# Editing a nanobody against an aromatic face of a sulfurtransferase

The site posed a problem of mixed chemistry. On this sulfurtransferase from Candidatus Westeberhardia cardiocondylae, the aromatic residues F19, W21, W42 and F53 lay among polar and charged ones such as K23, N46, R49 and H54. A binder had to cover the rings while accommodating neighbours that would otherwise interact with water. All structures and binding effects described here came from computational prediction, and none was measured.

Target sequence: MKSIKNVSVDSDGYLNNIFDWNKNIAIEIANCEGITLSEEHWKIINFFRSFYFHFNTLPSFRILVNKMLKEFENKKCNSCYLFYLFPGGPMKQAVKISGLPKQERCL

Starting nanobody: DVQLQESGGGLVQAGGSLRLSCAASGSVDSFWAMGWWRQAPGKEREFVARISNAGNTVLADSVKGRFTISIDSAENTLALQMNRLKPEDTAVYYCFAIDWTNYWGQGTQVTVSS

Modelled complex:
């Protein structure tokens, strides 16, 4: 089973090969970010990875928020809750934990 | 526990065609993506092509215009159509599938003679 010690990461902690990713790698990256992954984190990770493979690009923050409104049966699910889950920034931390390429700067 | 089995490899003259198939024990529609990597002797594995469960494809620059990747949901198989083959396409071709982890086939040899 692959560990973060045995896979290539860049200087910012992003996985260099997206095909090295598995759940254990995600947990290890999250631990380095100070995050203990919950079921809600895994739903967000699933969304990022499925979106990336479907569209060959990362979702925008607005797309993420809209998806979270549907996935969480909490009518108060909003951007504040995403920062609760990912205190260092939902887009940055979720992408890193999902083992996906760094977000492109053009919006 | 997903198992992947490649077939369709063999020897072909340069300029010829081959069609690789990959049979999966799980539903091909349930993965985020499936695809092909290859490894030539003495070289690292290199990406060839992938297809998402929505039908979106990505091909390596070295094979664009020559290779086509597809999923046959009825036969539960992944295919790679390889046209205008070159000696540098000689490699072991591995099927892969990805969801919460990565699954790899055993590989099938493709040899392109001049």
């Amino acid at each position: 089973m692959k560990s973060i010690k045995n896979v290539s990461v860049d200087s910012d902690g992003y996985l260099n090969n997206i095909f090295d990713w598995n759940k254990n790698i995600a947990i290890e990256i999250a631990n380095c970010e100070g995050i203990t992954l919950s079921e809600e984190h895994w739903k967000i990770i699933n969304f990022f990875r499925s979106f990336y493979f479907h569209f060959n690009t990362l979702p925008s923050f607005r797309i993420l928020v809209n998806k979270m409104l549907k996935e969480f049966e909490n009518k108060k699910c909003n951007s504040c809750y995403l920062f609760y889950l990912f205190p260092g920034g939902p887009m940055k931390q979720a992408v890193k934990i999902s083992g996906l390429p760094k977000q492109e700067r053009c919006l | 526990d997903v198992q992947l089995q490649e077939s369709g490899g063999g020897l072909v003259q340069a300029g010829g065609s081959l069609r690789l198939s990959c049979a999966a024990s799980g539903s091909v529609d349930s993965f985020w993506a499936m695809g092909w990597w290859r490894q030539a002797p003495g070289k690292e594995r290199e990406f060839v092509a992938r297809i998402s469960n929505a039908g979106n494809t990505v091909l390596a620059d070295s094979v664009k215009g020559r290779f086509t990747i597809s999923i046959d949901s009825a036969e539960n198989t992944l295919a790679l159509q390889m046209n205008r083959l070159k000696p540098e396409d000689t490699a072991v071709y591995y099927c892969f599938a990805i969801d919460w982890t990565n699954y790899w086939g055993q590989g099938t040899q493709v040899t392109v003679s001049s």

Residues are numbered sequentially along each chain, without an antibody numbering scheme. Edits always refer to the binder, and both chains happened to have an N56.

In the starting model, binder W32 in CDR1 lay across target W21, N46, R49, S50 and F53. Target F53 also met binder A33, R50 and I98, while target F19 met binder W37, F96, I98 and N102. CDR2 reached target H54 and N56, and binder W100 in CDR3 extended toward target W42. Each step edited the current lead, meaning the best design up to that point, and was compared with it.

## CDR3 and CDR2 at the flanks of the site

Step 1 introduced N53Q/D99Q/W100M, and the modelled interaction got weaker. In the lead, N53 in CDR2 hydrogen-bonded to target H54, D99 in CDR3 grazed target W21 and R49, and W100 rested against target W21, K23, W42 and N46. The variant could not be placed reliably, so its contacts were unknown. Methionine lacks the broad, flat surface of an indole, and glutamine holds its amide farther out than asparagine. Either might have mattered, but the three edits could not be separated.

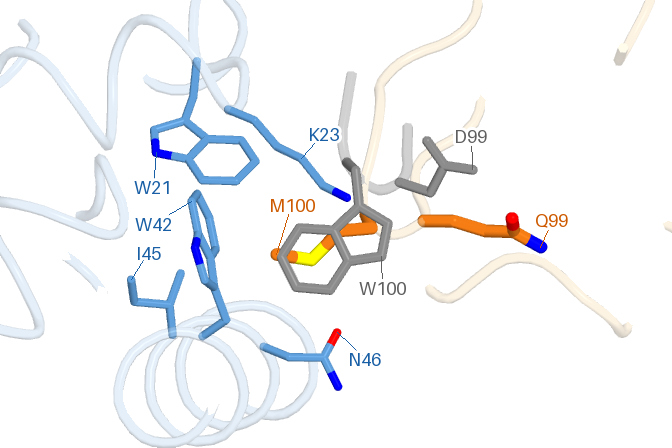
W100M and D99Q near target W21, K23, W42, I45 and N46, with old side chains in gray, new ones in orange and target residues in blue. These views use one predicted model apiece and draw its polar contacts as dashes; only those that persist from model to model count as bonds in the text.

T57S, in step 2, was predicted to be tolerated, scoring about level with the lead. This CDR2 threonine had no consistent target contact, and serine only brushed target N56. Elsewhere, binder N102 lost its hydrogen bond to the backbone of target W21. Removing a methyl group at the periphery apparently mattered little, and the starting design remained the lead.

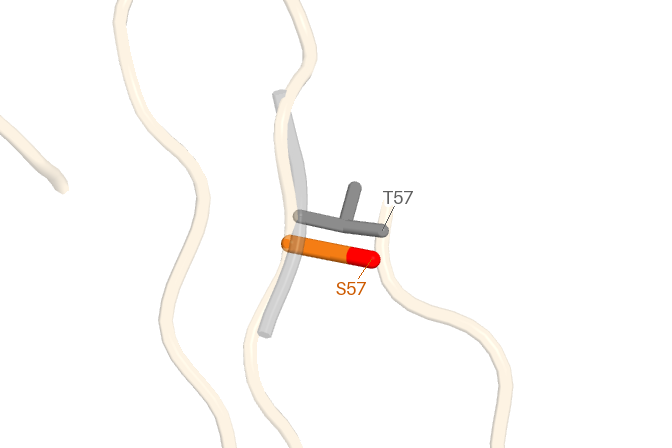
The T57S edit, with no target residue close enough to be drawn.

In step 3, N56R scored below the lead. Binder N56 in CDR2 had formed a hydrogen bond to the backbone of target H54, whereas the arginine variant had no dependable binding geometry. A backbone partner offers little freedom of position, so the much longer side chain may have been unable to reproduce the bond.

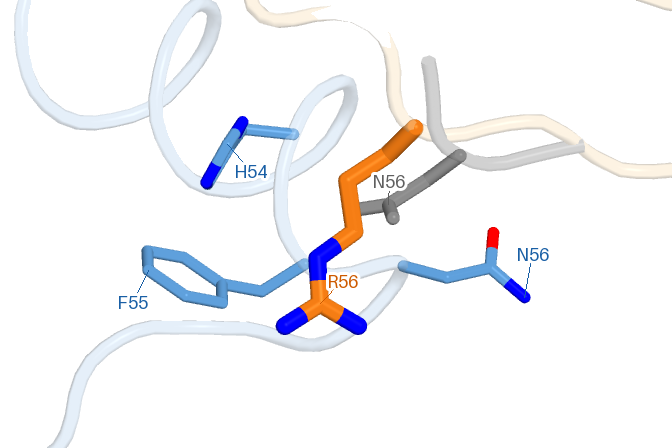
N56R beside target H54, F55 and N56.

## Around target F19, F53 and H54

Step 4 made I98F, which was predicted to be severely damaging. I98 in CDR3 had contacted both target F19 and F53, and with phenylalanine the complex was no longer modelled with confidence. An aromatic surface does not necessarily accept another ring. The branched isoleucine probably fitted a space that the longer, rigid side chain could not.

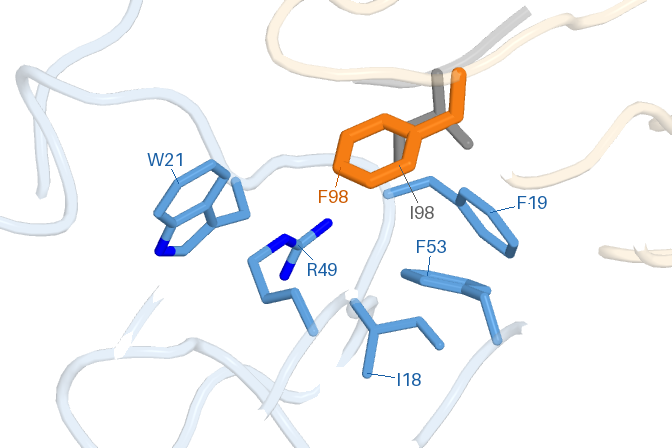
I98F among target I18, F19, W21, R49 and F53.

With W32Y/N53R in step 5, the modelled interaction became much weaker, and no trustworthy arrangement emerged. Binder W32 had spanned the middle of the site and hydrogen-bonded to target N46. Tyrosine has a smaller ring and presents its polar group differently, while arginine replaced the short amide bonded to target H54. Both substitutions were plausible causes, and neither was tested alone.

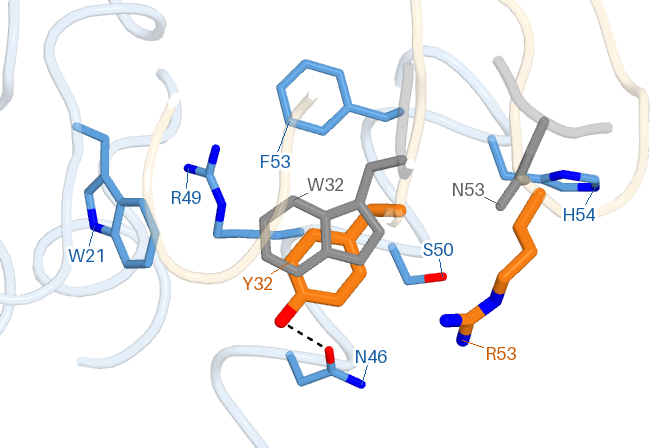
W32Y and N53R with target W21, N46, R49, S50, F53 and H54.

R50P/D99R followed in step 6 and scored far below the lead. Binder R50, at the base of CDR2, had lain against target F53 and hydrogen-bonded to target N56. The variant's position was too uncertain to assign contacts. Proline could not supply that side-chain bond and may have distorted the strand, while D99R reversed a charge near target R49. Their separate effects remained unknown.

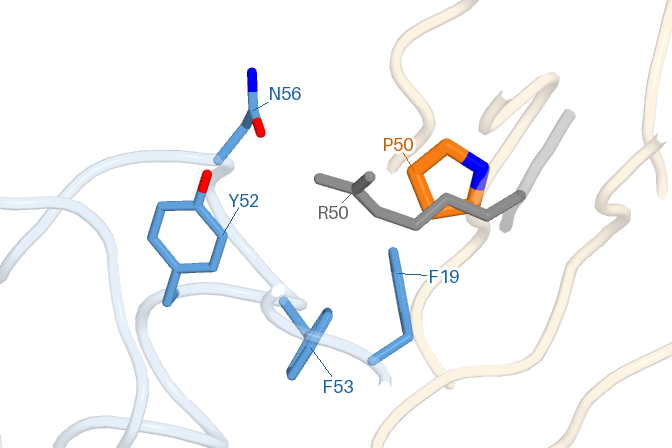
R50P near target F19, Y52, F53 and N56.

The step 7 combination, W32R/N53R/N56R, was predicted to be highly damaging, and no clear binding mode was found. It replaced the central indole and both asparagines bonded to target H54 with long, positively charged side chains. N56R had already lowered the prediction alone. The larger drop suggested an added cost from one or both of the other edits, perhaps from placing R32 near target R49.

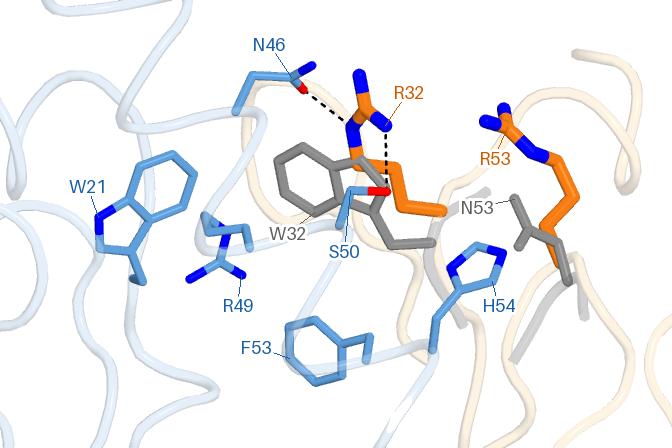
W32R and N53R beside target W21, N46, R49, S50, F53 and H54.

Step 8 tested A33Y, and the modelled interaction weakened sharply. The methyl group of A33 in CDR1 had sat directly against target F53. The tyrosine variant gave no reliable complex, most simply explained by a lack of room for a phenol ring. The small residue may have been what let the surrounding side chains approach.

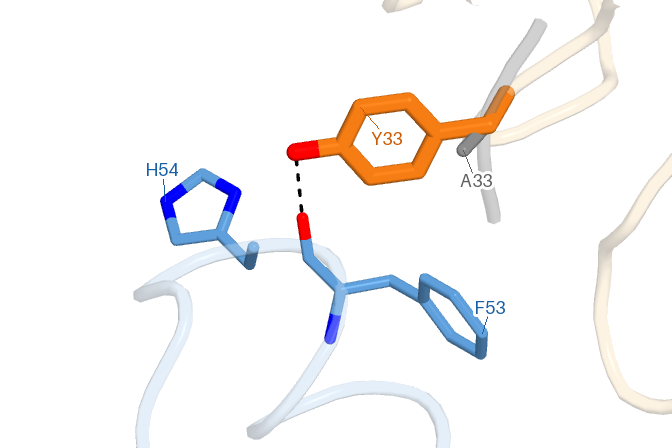
A33Y next to target F53 and H54.

N56D, in step 9, scored far below the lead and left the binder's placement unresolved. Aspartate is nearly the same size as asparagine, but it is charged and cannot ordinarily donate a hydrogen bond through its side chain. That could have cost the bond to the backbone of target H54. Together with N56R, the result suggested a need for a short, neutral amide. None of the edits so far was retained.

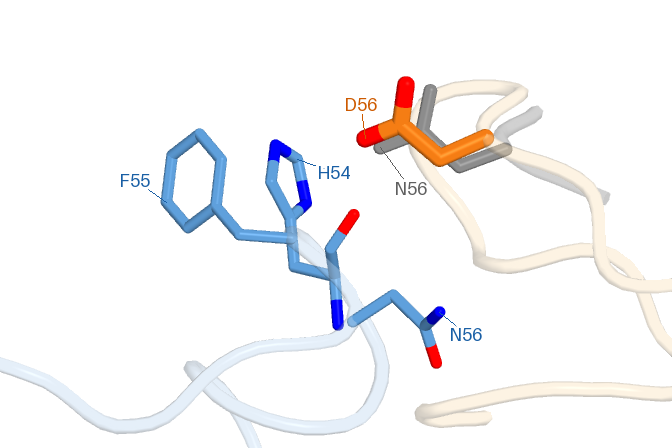
N56D beside target H54, F55 and N56.

## CDR2 along the end of the target helix

In step 10, R50Y was predicted to be advantageous. Tyrosine kept the arginine's contact with target F53 and a hydrogen bond to target N56, and it also reached target F19. Other binder residues gained contacts too: F47 met target F19, S52 met target F53, and N56 bonded to the backbone of target F53. A ring with a polar tip plausibly suited this junction of aromatic and amide groups better than a flexible cation. This variant became the current lead.

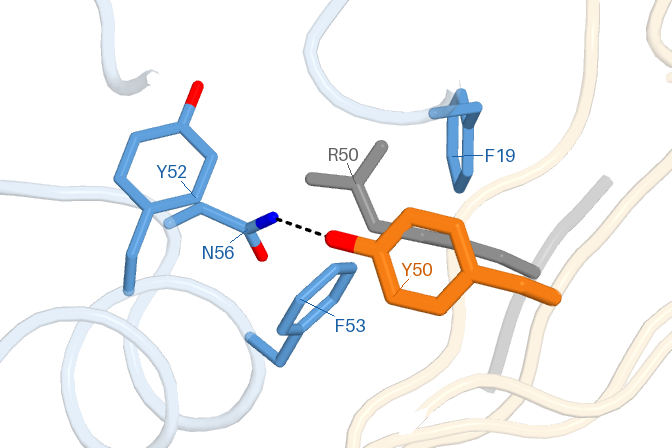
R50Y among target F19, Y52, F53 and N56.

S52D, made on that lead in step 11, weakened the modelled interaction greatly. Binder S52 in CDR2 had been nestled against target F53, and the aspartate variant could not be positioned with confidence. A larger, charged group pressed against a phenyl ring would probably lose hydration without compensation. Serine stayed.

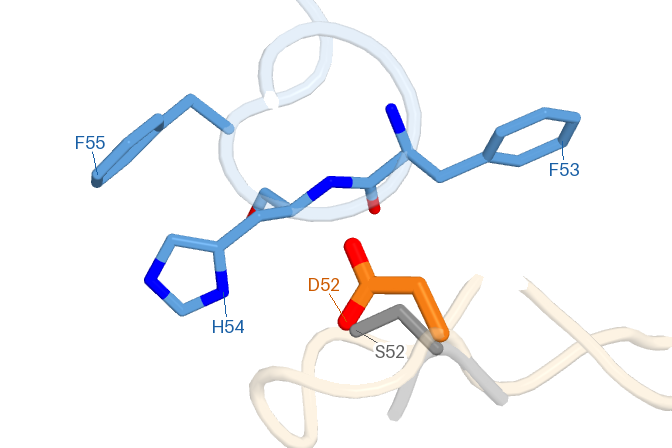
S52D, with the variant laid onto the earlier design's pose, near target F53, H54 and F55.

Step 12 combined N56W/D99I/W100Q and scored far below the lead, with no credible model of the complex. Binder N56 had been touching target H54 and bonding to target N56 and the F53 backbone. W100 had covered its patch between target W21 and W42 and shared a backbone-to-backbone hydrogen bond with target K23, while D99 only skimmed target W21. Losing the amide or the indole could explain the drop, though no single edit could be blamed. The set was discarded.

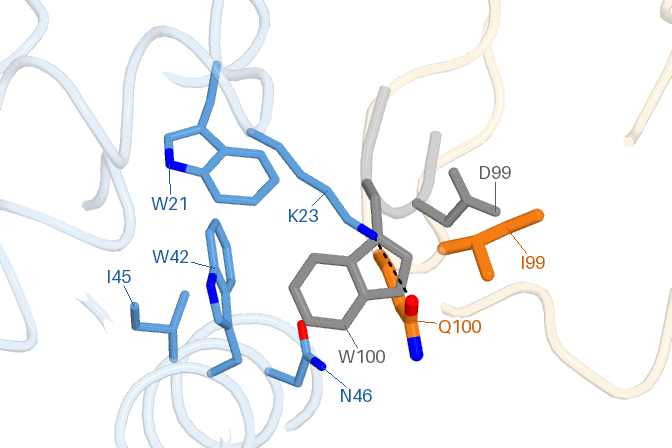
W100Q and D99I near target W21, K23, W42, I45 and N46.

## The CDR3 and CDR2 margins

With D99S in step 13, the modelled interaction got stronger. Both aspartate and serine made only glancing contact with target W21, so the contacts did not explain the gain. Removing the charge or shortening the side chain might have favored the CDR3 conformation. The earlier glutamine, arginine and isoleucine substitutions had all accompanied other edits and could not test that idea. D99S was carried forward.

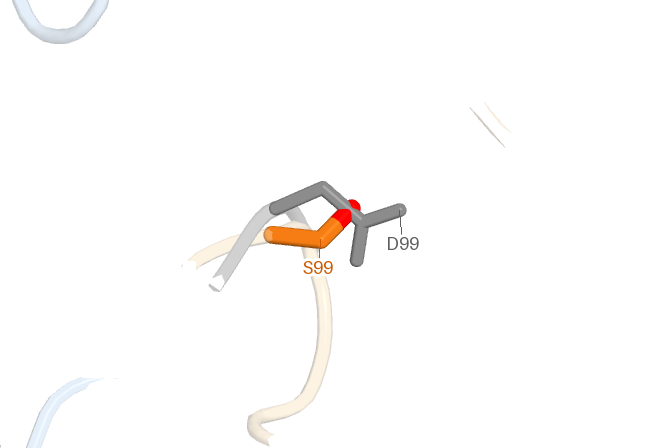
The D99S edit, with no target residue near enough to appear.

A54G/G55K/F96I, in step 14, scored above the current lead. In CDR2, G54 retained only a faint touch on target H54, where alanine had made firm contact, and position 55 had no consistent partner before or after. At the base of CDR3, I96 gave up the phenylalanine's contact with target F19, as did framework F47. These losses offered no explanation for the improvement, which might have involved loop shape or charge. All three edits entered the lead without individual credit.

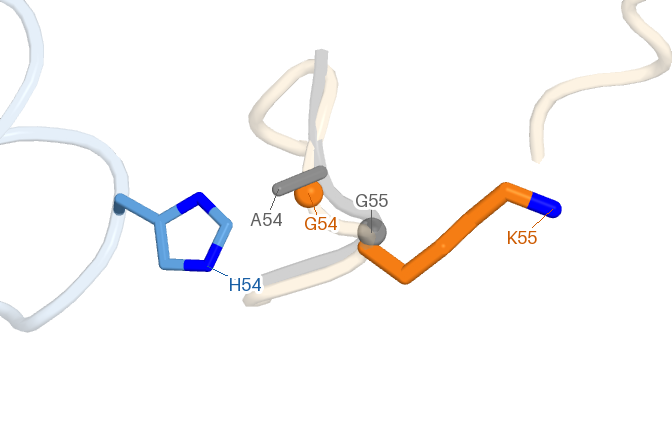
A54G and G55K near target H54.

Step 15 tried Y50W, which was predicted to be tolerated, with essentially no net change. Tryptophan kept target F19 and F53, added target Y52, and bonded to the F53 backbone instead of target N56. Binder S52 shifted from target F53 to H54, forming a hydrogen bond there, and binder V58 reached target N56. However, binder W32 lost contact with target F53, and binder N56 lost its bond to that residue's backbone. The gains and losses seemed to cancel, and Y50 was kept.

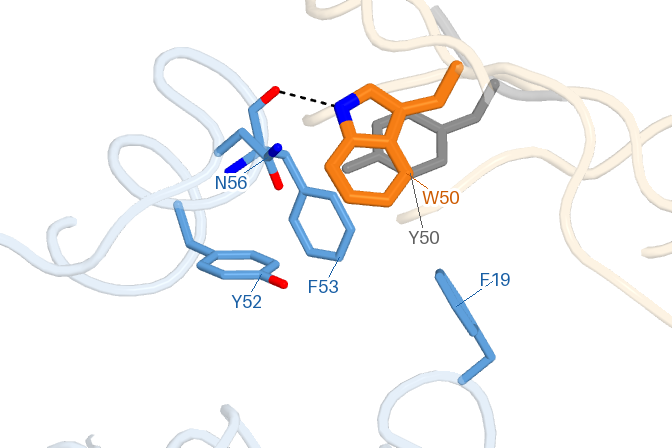
Y50W among target F19, Y52, F53 and N56.

For G54K/T101Y in step 16, the modelled interaction became stronger. K54 restored firm contact with target H54. In CDR3, T101 had scarcely reached target N22, whereas Y101 lay along target N22, K23 and N24 and hydrogen-bonded to N24. Tyrosine's ring and hydroxyl plausibly suited this polar rim, and lysine's methylene chain could have offered surface to the histidine. Both edits were kept, although their contributions were not separated.

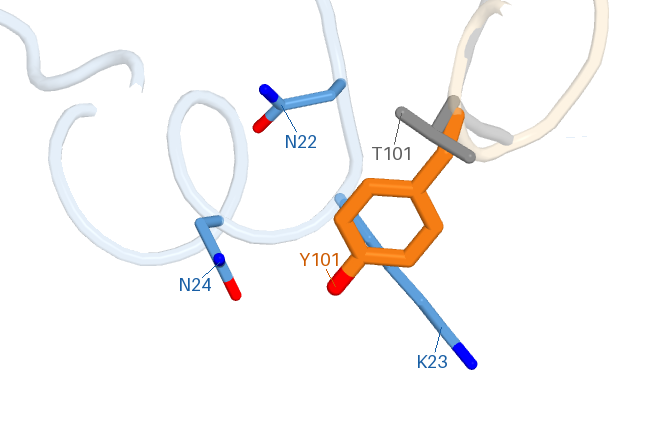
T101Y beside target N22, K23 and N24.

## The assembled interface

The step 16 design was the best overall. It carried R50Y/A54K/G55K/F96I/D99S/T101Y relative to the start, scored far above it, and had a confidently predicted interface.

Final nanobody: DVQLQESGGGLVQAGGSLRLSCAASGSVDSFWAMGWWRQAPGKEREFVAYISNKKNTVLADSVKGRFTISIDSAENTLALQMNRLKPEDTAVYYCIAISWYNYWGQGTQVTVSS

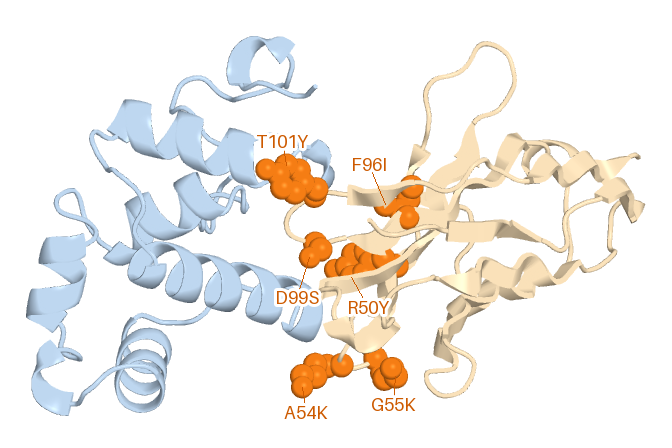
The whole final complex, with the target in pale blue, the binder in pale orange and side chains that differ from the start as orange spheres.

The predictions favored close-fitting cover for target F19 and F53. On the binder, that meant a small A33, a small neutral S52, a branched I98 and an aromatic residue at position 50, where tyrosine and tryptophan performed alike. Framework W37 also contacted target F19, and binder N102 bonded to its backbone. Binder W32 and W100 covered the region around target W21 and N46 and appeared worth preserving, although they were only ever replaced alongside other edits.

At the edges, the predictions favored a neutral amide at binder position 56 to bond with the target backbone, and serine over aspartate at 99. Tyrosine at 101 and lysine at 54 were supported as a pair, while positions 55, 57 and 96 made no steady contact in the final design. The changes to avoid, on these predictions, were bulky rings at binder positions 33 and 98, aspartate at 52, and a charge of either sign at 56.